Redesigning a minibinder against YceI

The target is the polyisoprenoid-binding protein YceI from Marivita.

Target sequence: MAVLSGLGFARALQKLCLGASLLAATVATATESGYVTLTLGNEQFELPLNAAHSDWTGSPGFAKVSILSRPTEVATWERFQSLRLAFDLLRTGATTPELSLLRRRDDAGFERWYGRSESGGLTVVITERSLNDTELTVSGSFTGTLGRSDNFGQTIDLSEPMPVSGRFEVTLLPIR

Starting binder sequence: RREQRREADRLWDEILETAFKIGIPPEEELKLNEIFNEEWESPEEYIKFQKKVLKILKKALEKKEKEEQ

Co-folded model of the target and the binder:
Amino acid sequence: MAVLSGLGFARALQKLCLGASLLAATVATATESGYVTLTLGNEQFELPLNAAHSDWTGSPGFAKVSILSRPTEVATWERFQSLRLAFDLLRTGATTPELSLLRRRDDAGFERWYGRSESGGLTVVITERSLNDTELTVSGSFTGTLGRSDNFGQTIDLSEPMPVSGRFEVTLLPIR
Amino acid sequence: RREQRREADRLWDEILETAFKIGIPPEEELKLNEIFNEEWESPEEYIKFQKKVLKILKKALEKKEKEEQ
């Protein structure tokens, strides 16, 4: 490890972090909360909701839901870096689901994995839902198979499939 | 809105890839992640910040690669 090259980066990043922190400090605190559990093979992870980048839009009968979770612990971060579950929430349940996962390769690259109903059999089951003012509370589970994609899910390669499952319990705010 | 999320995801991937190539340890990557996890005034401001970070990281990577020559 080159300590000297790391020092130059650290100073540049400190300037960016200081500027971003000042901007973020003036933003109102979000009231979103929740968690996502993720099972990959025989490993299980519990992830906090990323409140700033999760939301819903529409109406109680026709909501579009986006749930982002990112690891906050180093051990989990070394396994994957991002998980997003999105679906349309109708009165009859969830439809049009999409799950994406970002993983690091050994060679300093990253792979995105995707699943949908038509690609990998992704299924989302809603177990609880309620709306209090603008706060949408929704709980459920998902199961499916992910495939790699080099084009953000336009084509999903299921030749080396990755089975996934999990649960979520979240309270979301509308898209700003 | 979905287009902005895709662009932000694309930039996020590239930021992480560049940081890894520089050799930034996971603890420092998580500190960077904390900044991106905060609420931003708009998607446009978030993407603008991502582009600034990526530019700085690419310069740092170039310096590292030259020092290894």
């Amino acid at each position: 490890m080159a300590v000297l090259s790391g020092l130059g980066f650290a100073r540049a990043l400190q300037k960016l972090c200081l500027g971003a922190s000042l901007l973020a400090a003036t933003v109102a605190t979000a009231t979103e909360s929740g968690y996502v559990t993720l099972t990959l093979g025989n490993e299980q992870f519990e992830l906090p909701l990323n409140a700033a980048h999760s939301d819903w839009t529409g109406s109680p009968g026709f909501a579009k839901v986006s749930i982002l979770s990112r690891p906050t612990e180093v051990a989990t971060w070394e396994r994957f870096q991002s998980l997003r579950l999105a679906f349309d929430l109708l009165r009859t349940g969830a439809t049009t689901p999409e799950l994406s996962l970002l993983r690091r390769r050994d060679d300093a690259g990253f792979e995105r994995w995707y699943g949908r109903s038509e690609s990998g059999g992704l299924t989302v089951v809603i177990t609880e839902r309620s709306l209090n003012d603008t706060e949408l509370t929704v709980s459920g589970s998902f199961t499916g198979t992910l495939g790699r994609s080099d084009n953000f899910g336009q084509t999903i390669d299921l030749s080396e499939p990755m089975p996934v499952s999990g649960r979520f319990e979240v309270t979301l705010l509308p898209i700003r | 809105r979905r287009e902005q999320r895709r662009e932000a995801d694309r930039l996020w991937d590239e930021i992480l890839e560049t940081a890894f190539k520089i050799g930034i340890p996971p603890e420092e990557e998580l500190k960077l992640n904390e900044i991106f996890n905060e609420e931003w005034e708009s998607p446009e401001e978030y993407i603008k910040f991502q582009k600034k970070v990526l530019k700085i990281l690419k310069k740092a990577l170039e310096k590292k690669e030259k020092e290894e020559q």

Every structure and binding outcome here is a computed prediction, and none has been checked by experiment.

The starting binder is the first template, meaning the best design so far, on which the next is built. The first replacement is Lys52→Ser, in helix 3, where the lysine has no lasting contact with the target. With serine in place, predicted binding stays level. Serine finds no partner either, and the template is unchanged.

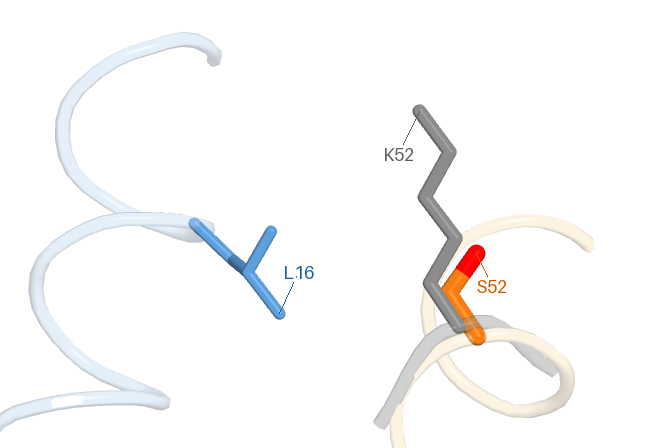
Lys52→Ser with target Leu16, showing the old side chain in gray, the new one in orange and the target in blue. Only one of the repeated predictions is pictured each time, with dashes for its possible hydrogen bonds; a bond that most other predictions lack is treated as absent in the text.

Glu67→Arg reverses a charge near the end of helix 3, at another residue with no steady partner. Here the replacement keeps modelled binding steady. Arginine also stays out of the interface, which probably explains why its charge matters little. It is not kept.

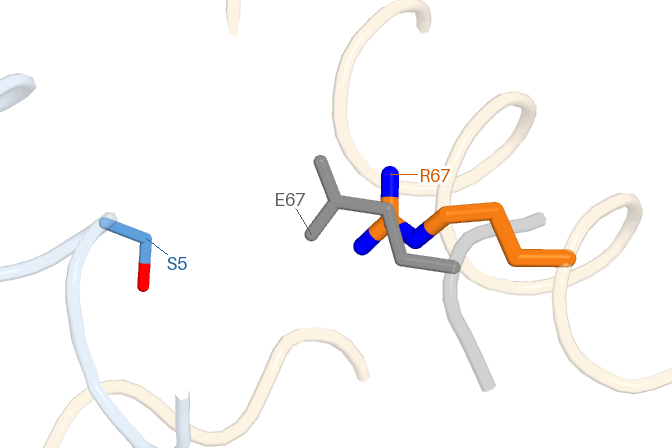
Glu67→Arg, shown with target Ser5.

The next design pairs Arg10→Gln with Glu14→Leu in helix 1. Arg10 rests against target Phe152, while Glu14 has no regular contact. With this pair, predicted binding gets better, and the design becomes the template. Gln10 still touches Phe152, Leu14 has no steady contact in this model, and binder Glu17 gains a salt bridge to target Arg112. Uncharged side chains may suit the surroundings of the aromatic ring, though neither replacement can be credited alone.

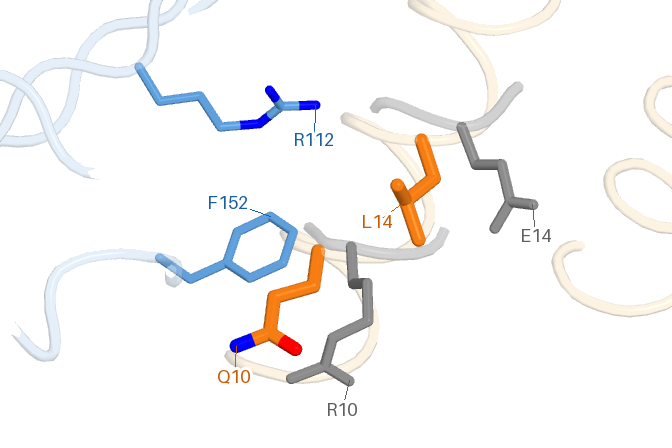
Arg10→Gln and Glu14→Leu, shown with target Arg112 and Phe152.

Glu28→Met alters a helix 2 residue that touches target Gly6 and Leu7 and hydrogen bonds to the latter's backbone. The variant is predicted to bind neither more strongly nor more weakly than the template. Methionine lies against target Ala10 and Leu13 instead, apparently an even trade, so Glu28 stays.

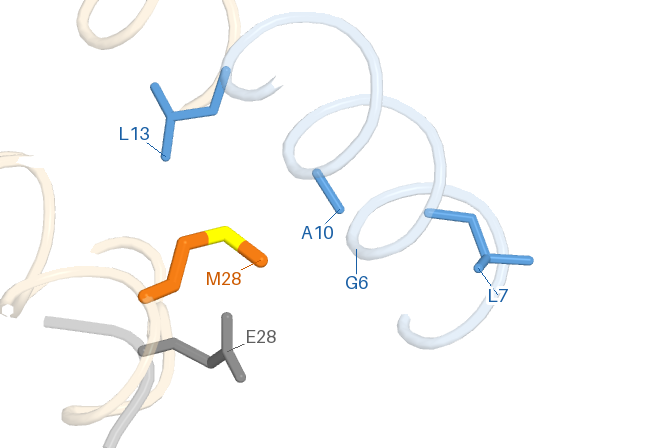
Glu28→Met, shown with target Gly6, Leu7, Ala10 and Leu13.

Arg1→Glu comes together with Leu57→Met. Arg1, at the binder's tip, touches target Ile175 and Arg176 and hydrogen bonds to the latter's backbone. Leu57, in helix 3, meets target Phe9. With both replacements in place, computed binding stays level. Glu1 retains only Ile175, while Met57 reaches target Leu13 as well as Phe9. The loss and gain may cancel, or both may be minor. Neither replacement is kept.

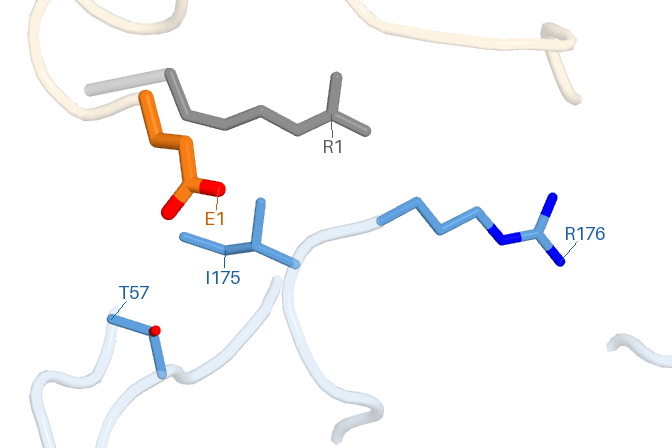
Arg1→Glu, shown with target Thr57, Ile175 and Arg176.

Asp13→Ser changes a helix 1 residue that sits against target Leu102 and Phe152 and forms a salt bridge with target Arg112. Here the replacement raises predicted binding greatly and joins the template. Serine keeps the Leu102 contact and hydrogen bonds to Arg112 through both side chain and backbone, while binder Trp12 regains a contact with target Trp77. A small, neutral, polar group plausibly satisfies the arginine without the cost of burying a charge beside hydrophobic residues.

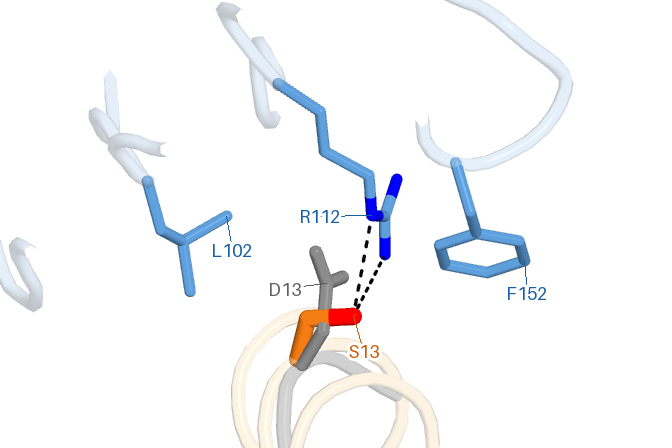
Asp13→Ser, shown with target Leu102, Arg112 and Phe152.

One helical turn along, Glu17→Met replaces a residue that touches target Phe110 and pairs with target Arg112. Now modelled binding gets far worse, and Glu17 stays. Methionine preserves the Phe110 contact but cannot form the salt bridge, and the backbone hydrogen bond from binder Ser13 to Arg112 also disappears. The arginine seems to need an acidic partner, better supplied from position 17 than from 13.

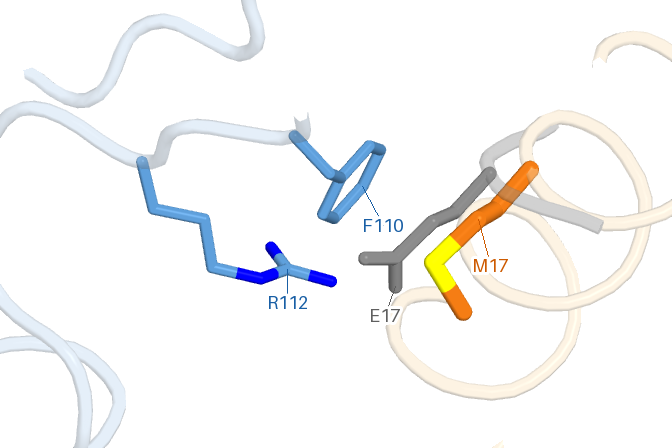
Glu17→Met, shown with target Phe110 and Arg112.

Leu16→Met and Phe20→Asp are made together in helix 1. Leu16 touches target Trp77, Gln81, Leu102 and Phe110, and Phe20 lies against target Arg104, Asp106 and Phe110. The variant is predicted to be the stronger binder and becomes the template. Met16 keeps Trp77 and Phe110. Asp20 still touches Phe110, forms a salt bridge with Arg104 and hydrogen bonds to the backbone of target Gly109. These polar partners may suit an acid better than a ring, although the methionine's share cannot be separated.

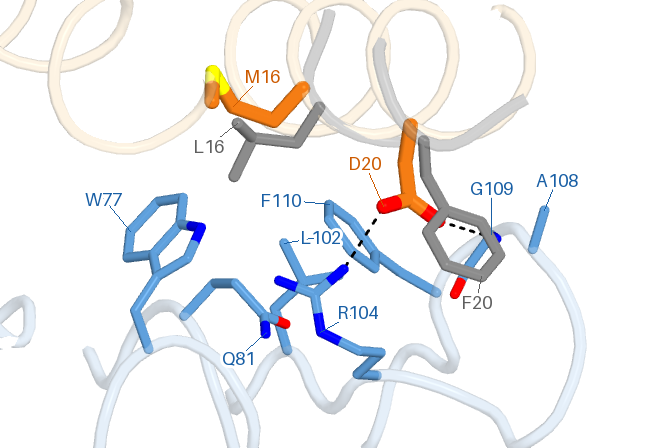
Leu16→Met and Phe20→Asp, shown with target Trp77, Gln81, Leu102, Arg104, Ala108, Gly109 and Phe110.

Gln10→Arg and Leu14→Glu restore the starting residues at two positions that both now touch target Phe152. With these in place, predicted binding falls, so Gln10 and Leu14 remain. Both restored residues still reach Phe152, so the contacts alone do not explain the drop. It does agree with the earlier preference for the uncharged pair.

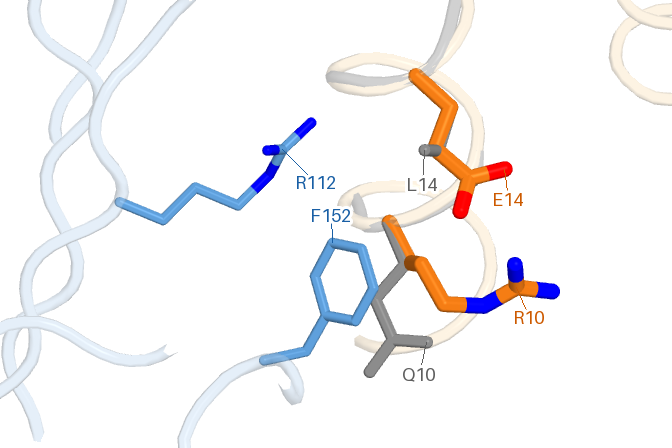
Gln10→Arg and Leu14→Glu with target Arg112 and Phe152, the old binder overlaid on the new pose.

Arg1→Glu returns alongside Asn33→Thr. Arg1 still holds target Ile175 and Arg176, and Asn33, in helix 2, leans on target Trp77. Here the pair keeps computed binding steady and is not adopted. Glu1 only grazes target Lys64 and Ile175, while Thr33 hydrogen bonds to Trp77. Binder Arg2 gains a salt bridge to target Asp88, but binder Trp12 and Met16 lose Trp77, so the changes may offset one another.

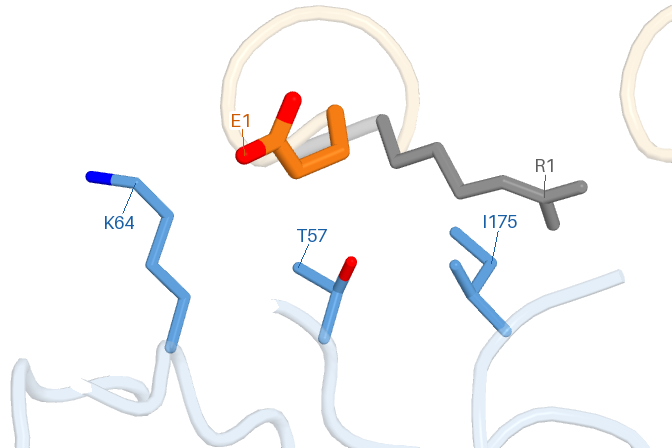
Arg1→Glu with target Thr57, Lys64 and Ile175, the old binder overlaid on the new pose.

Another design combines Glu27→Leu and Glu39→Arg. Glu27, in helix 2, touches target Val74, and Glu39, in the following loop, forms a salt bridge with target Arg176. Predicted binding stays where it was, as does the template. Leu27 hardly reaches Val74. Arg39 pairs with target Glu32, touches target Ala52 and hydrogen bonds to the target backbone at Ala25 and Ala51. Repulsion from the nearby Arg176 may cancel those gains.

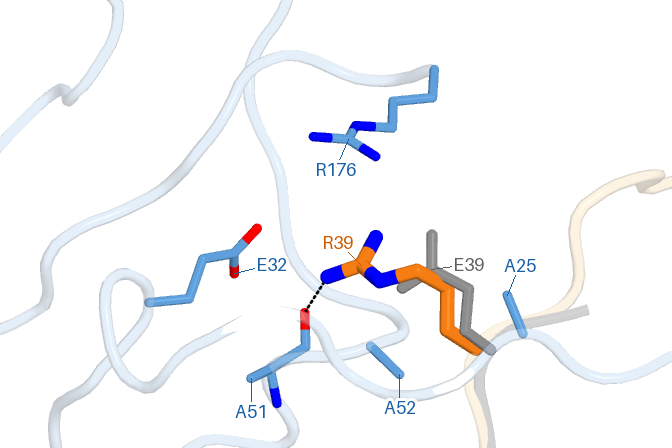
Glu39→Arg with target Ala25, Glu32, Ala51, Ala52 and Arg176, the old binder overlaid on the new pose.

Asp20→Glu is paired with Leu30→Pro. Asp20 engages target Arg104, Gly109 and Phe110, while Leu30, in helix 2, nestles among target Thr72, Glu73, Val74 and Trp77. The variant is predicted to be a much weaker binder than the template and is set aside. Glu20 keeps the salt bridge but loses the hydrogen bond to Gly109, and Pro30 makes no stable contact. Proline tends to disrupt helices and is the likelier cause, but the longer acid may contribute.

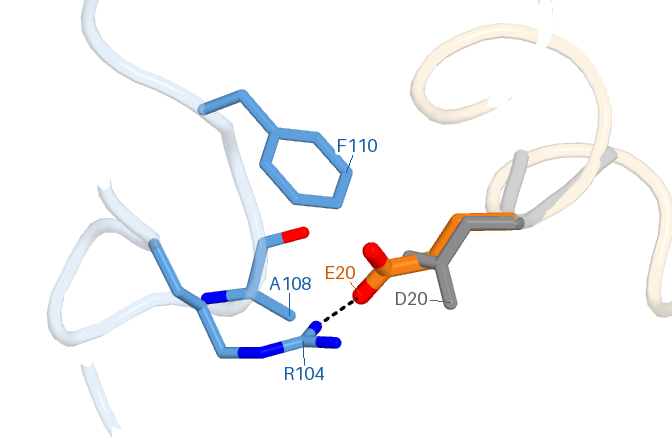
Asp20→Glu with target Arg104, Ala108 and Phe110, the old binder overlaid on the new pose.

Leu14→Phe enlarges a side chain that touches target Phe152. With phenylalanine in place, modelled binding stays level. The new ring meets the same partner, suggesting that extra bulk is tolerated but adds little. Leu14 stays.

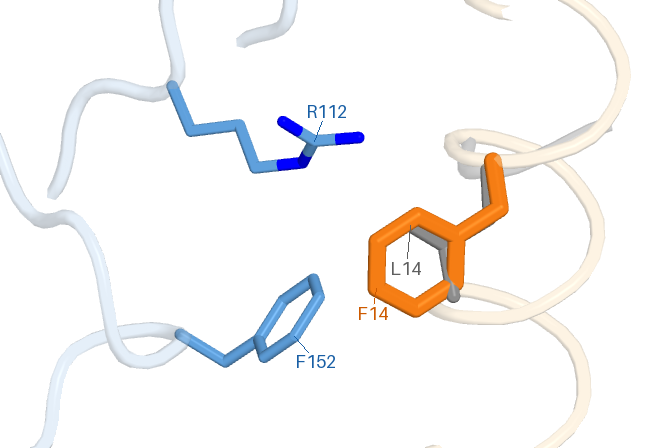
Leu14→Phe, shown with target Arg112 and Phe152.

Trp12→Lys replaces a helix 1 ring that lies among target Arg70, Trp77, Gln81, Ser82 and Leu102. Here the replacement lowers predicted binding sharply, and Trp12 is retained. The variant cannot be placed reliably on the target, so its contacts are unknown. A slender, positive lysine probably fills the site poorly and may be repelled by Arg70.

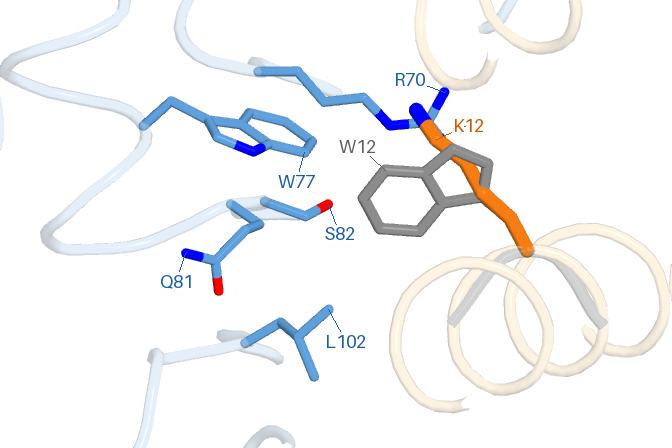
Trp12→Lys with target Arg70, Trp77, Gln81, Ser82 and Leu102, the variant overlaid on the template's pose.

Leu30→Met changes the side chain resting on target Thr72, Glu73, Val74 and Trp77. This time, expected binding stays where it was, and Leu30 remains. Methionine covers the same residues, so either of these helix-friendly hydrophobic side chains seems to serve.

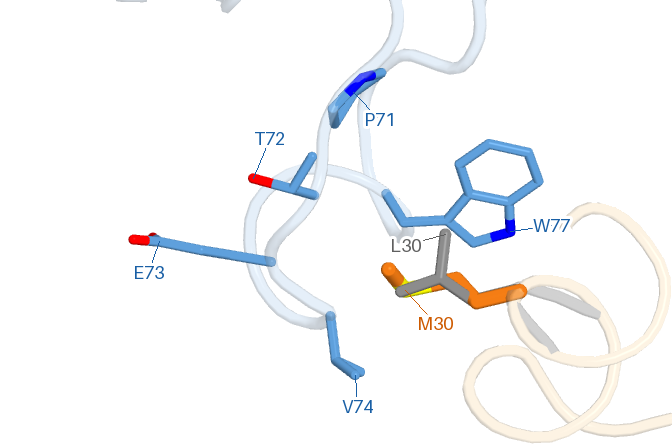
Leu30→Met with target Pro71, Thr72, Glu73, Val74 and Trp77, the old binder overlaid on the new pose.

The best design overall carries Arg10→Gln, Asp13→Ser, Glu14→Leu, Leu16→Met and Phe20→Asp, all in helix 1, and is predicted to bind far better than the starting binder.

Final sequence: RREQRREADQLWSLIMETADKIGIPPEEELKLNEIFNEEWESPEEYIKFQKKVLKILKKALEKKEKEEQ

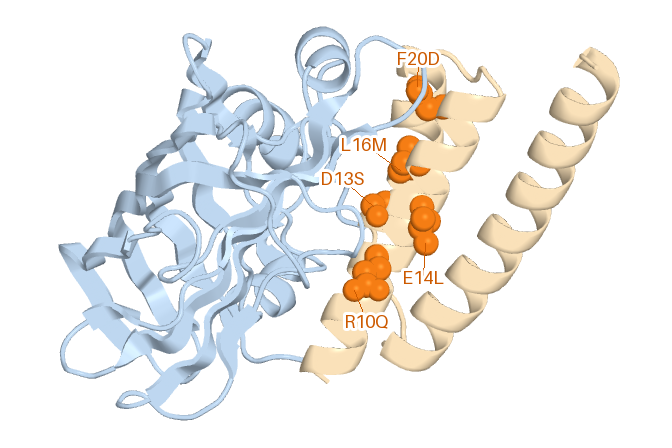
The final complex, with the target in pale blue, the binder in pale orange and the replaced side chains as orange spheres.

The predictions favor a binder whose first two helices cover target Trp77 and offer polar partners to the nearby arginines. In helix 1, that means tryptophan at 12, a small neutral hydrogen bonder such as serine at 13, and glutamate at 17 to pair with target Arg112. Two further preferences are supported only as pairs: glutamine at 10 with a hydrophobic residue at 14 beside target Phe152, and methionine at 16 with aspartate at 20, the acid facing target Arg104. In helix 2, leucine or methionine suits position 30. Binder Glu29 and Asn37 also make polar contacts, though neither is varied here.

The predictions argue against lysine at 12, a return to aspartate at 13, losing the acid at 17, restoring the charged pair at 10 and 14, and combining proline at 30 with glutamate at 20. The replacements tried at the binder's tip, in the loop after helix 2 and in helix 3 make little predicted difference.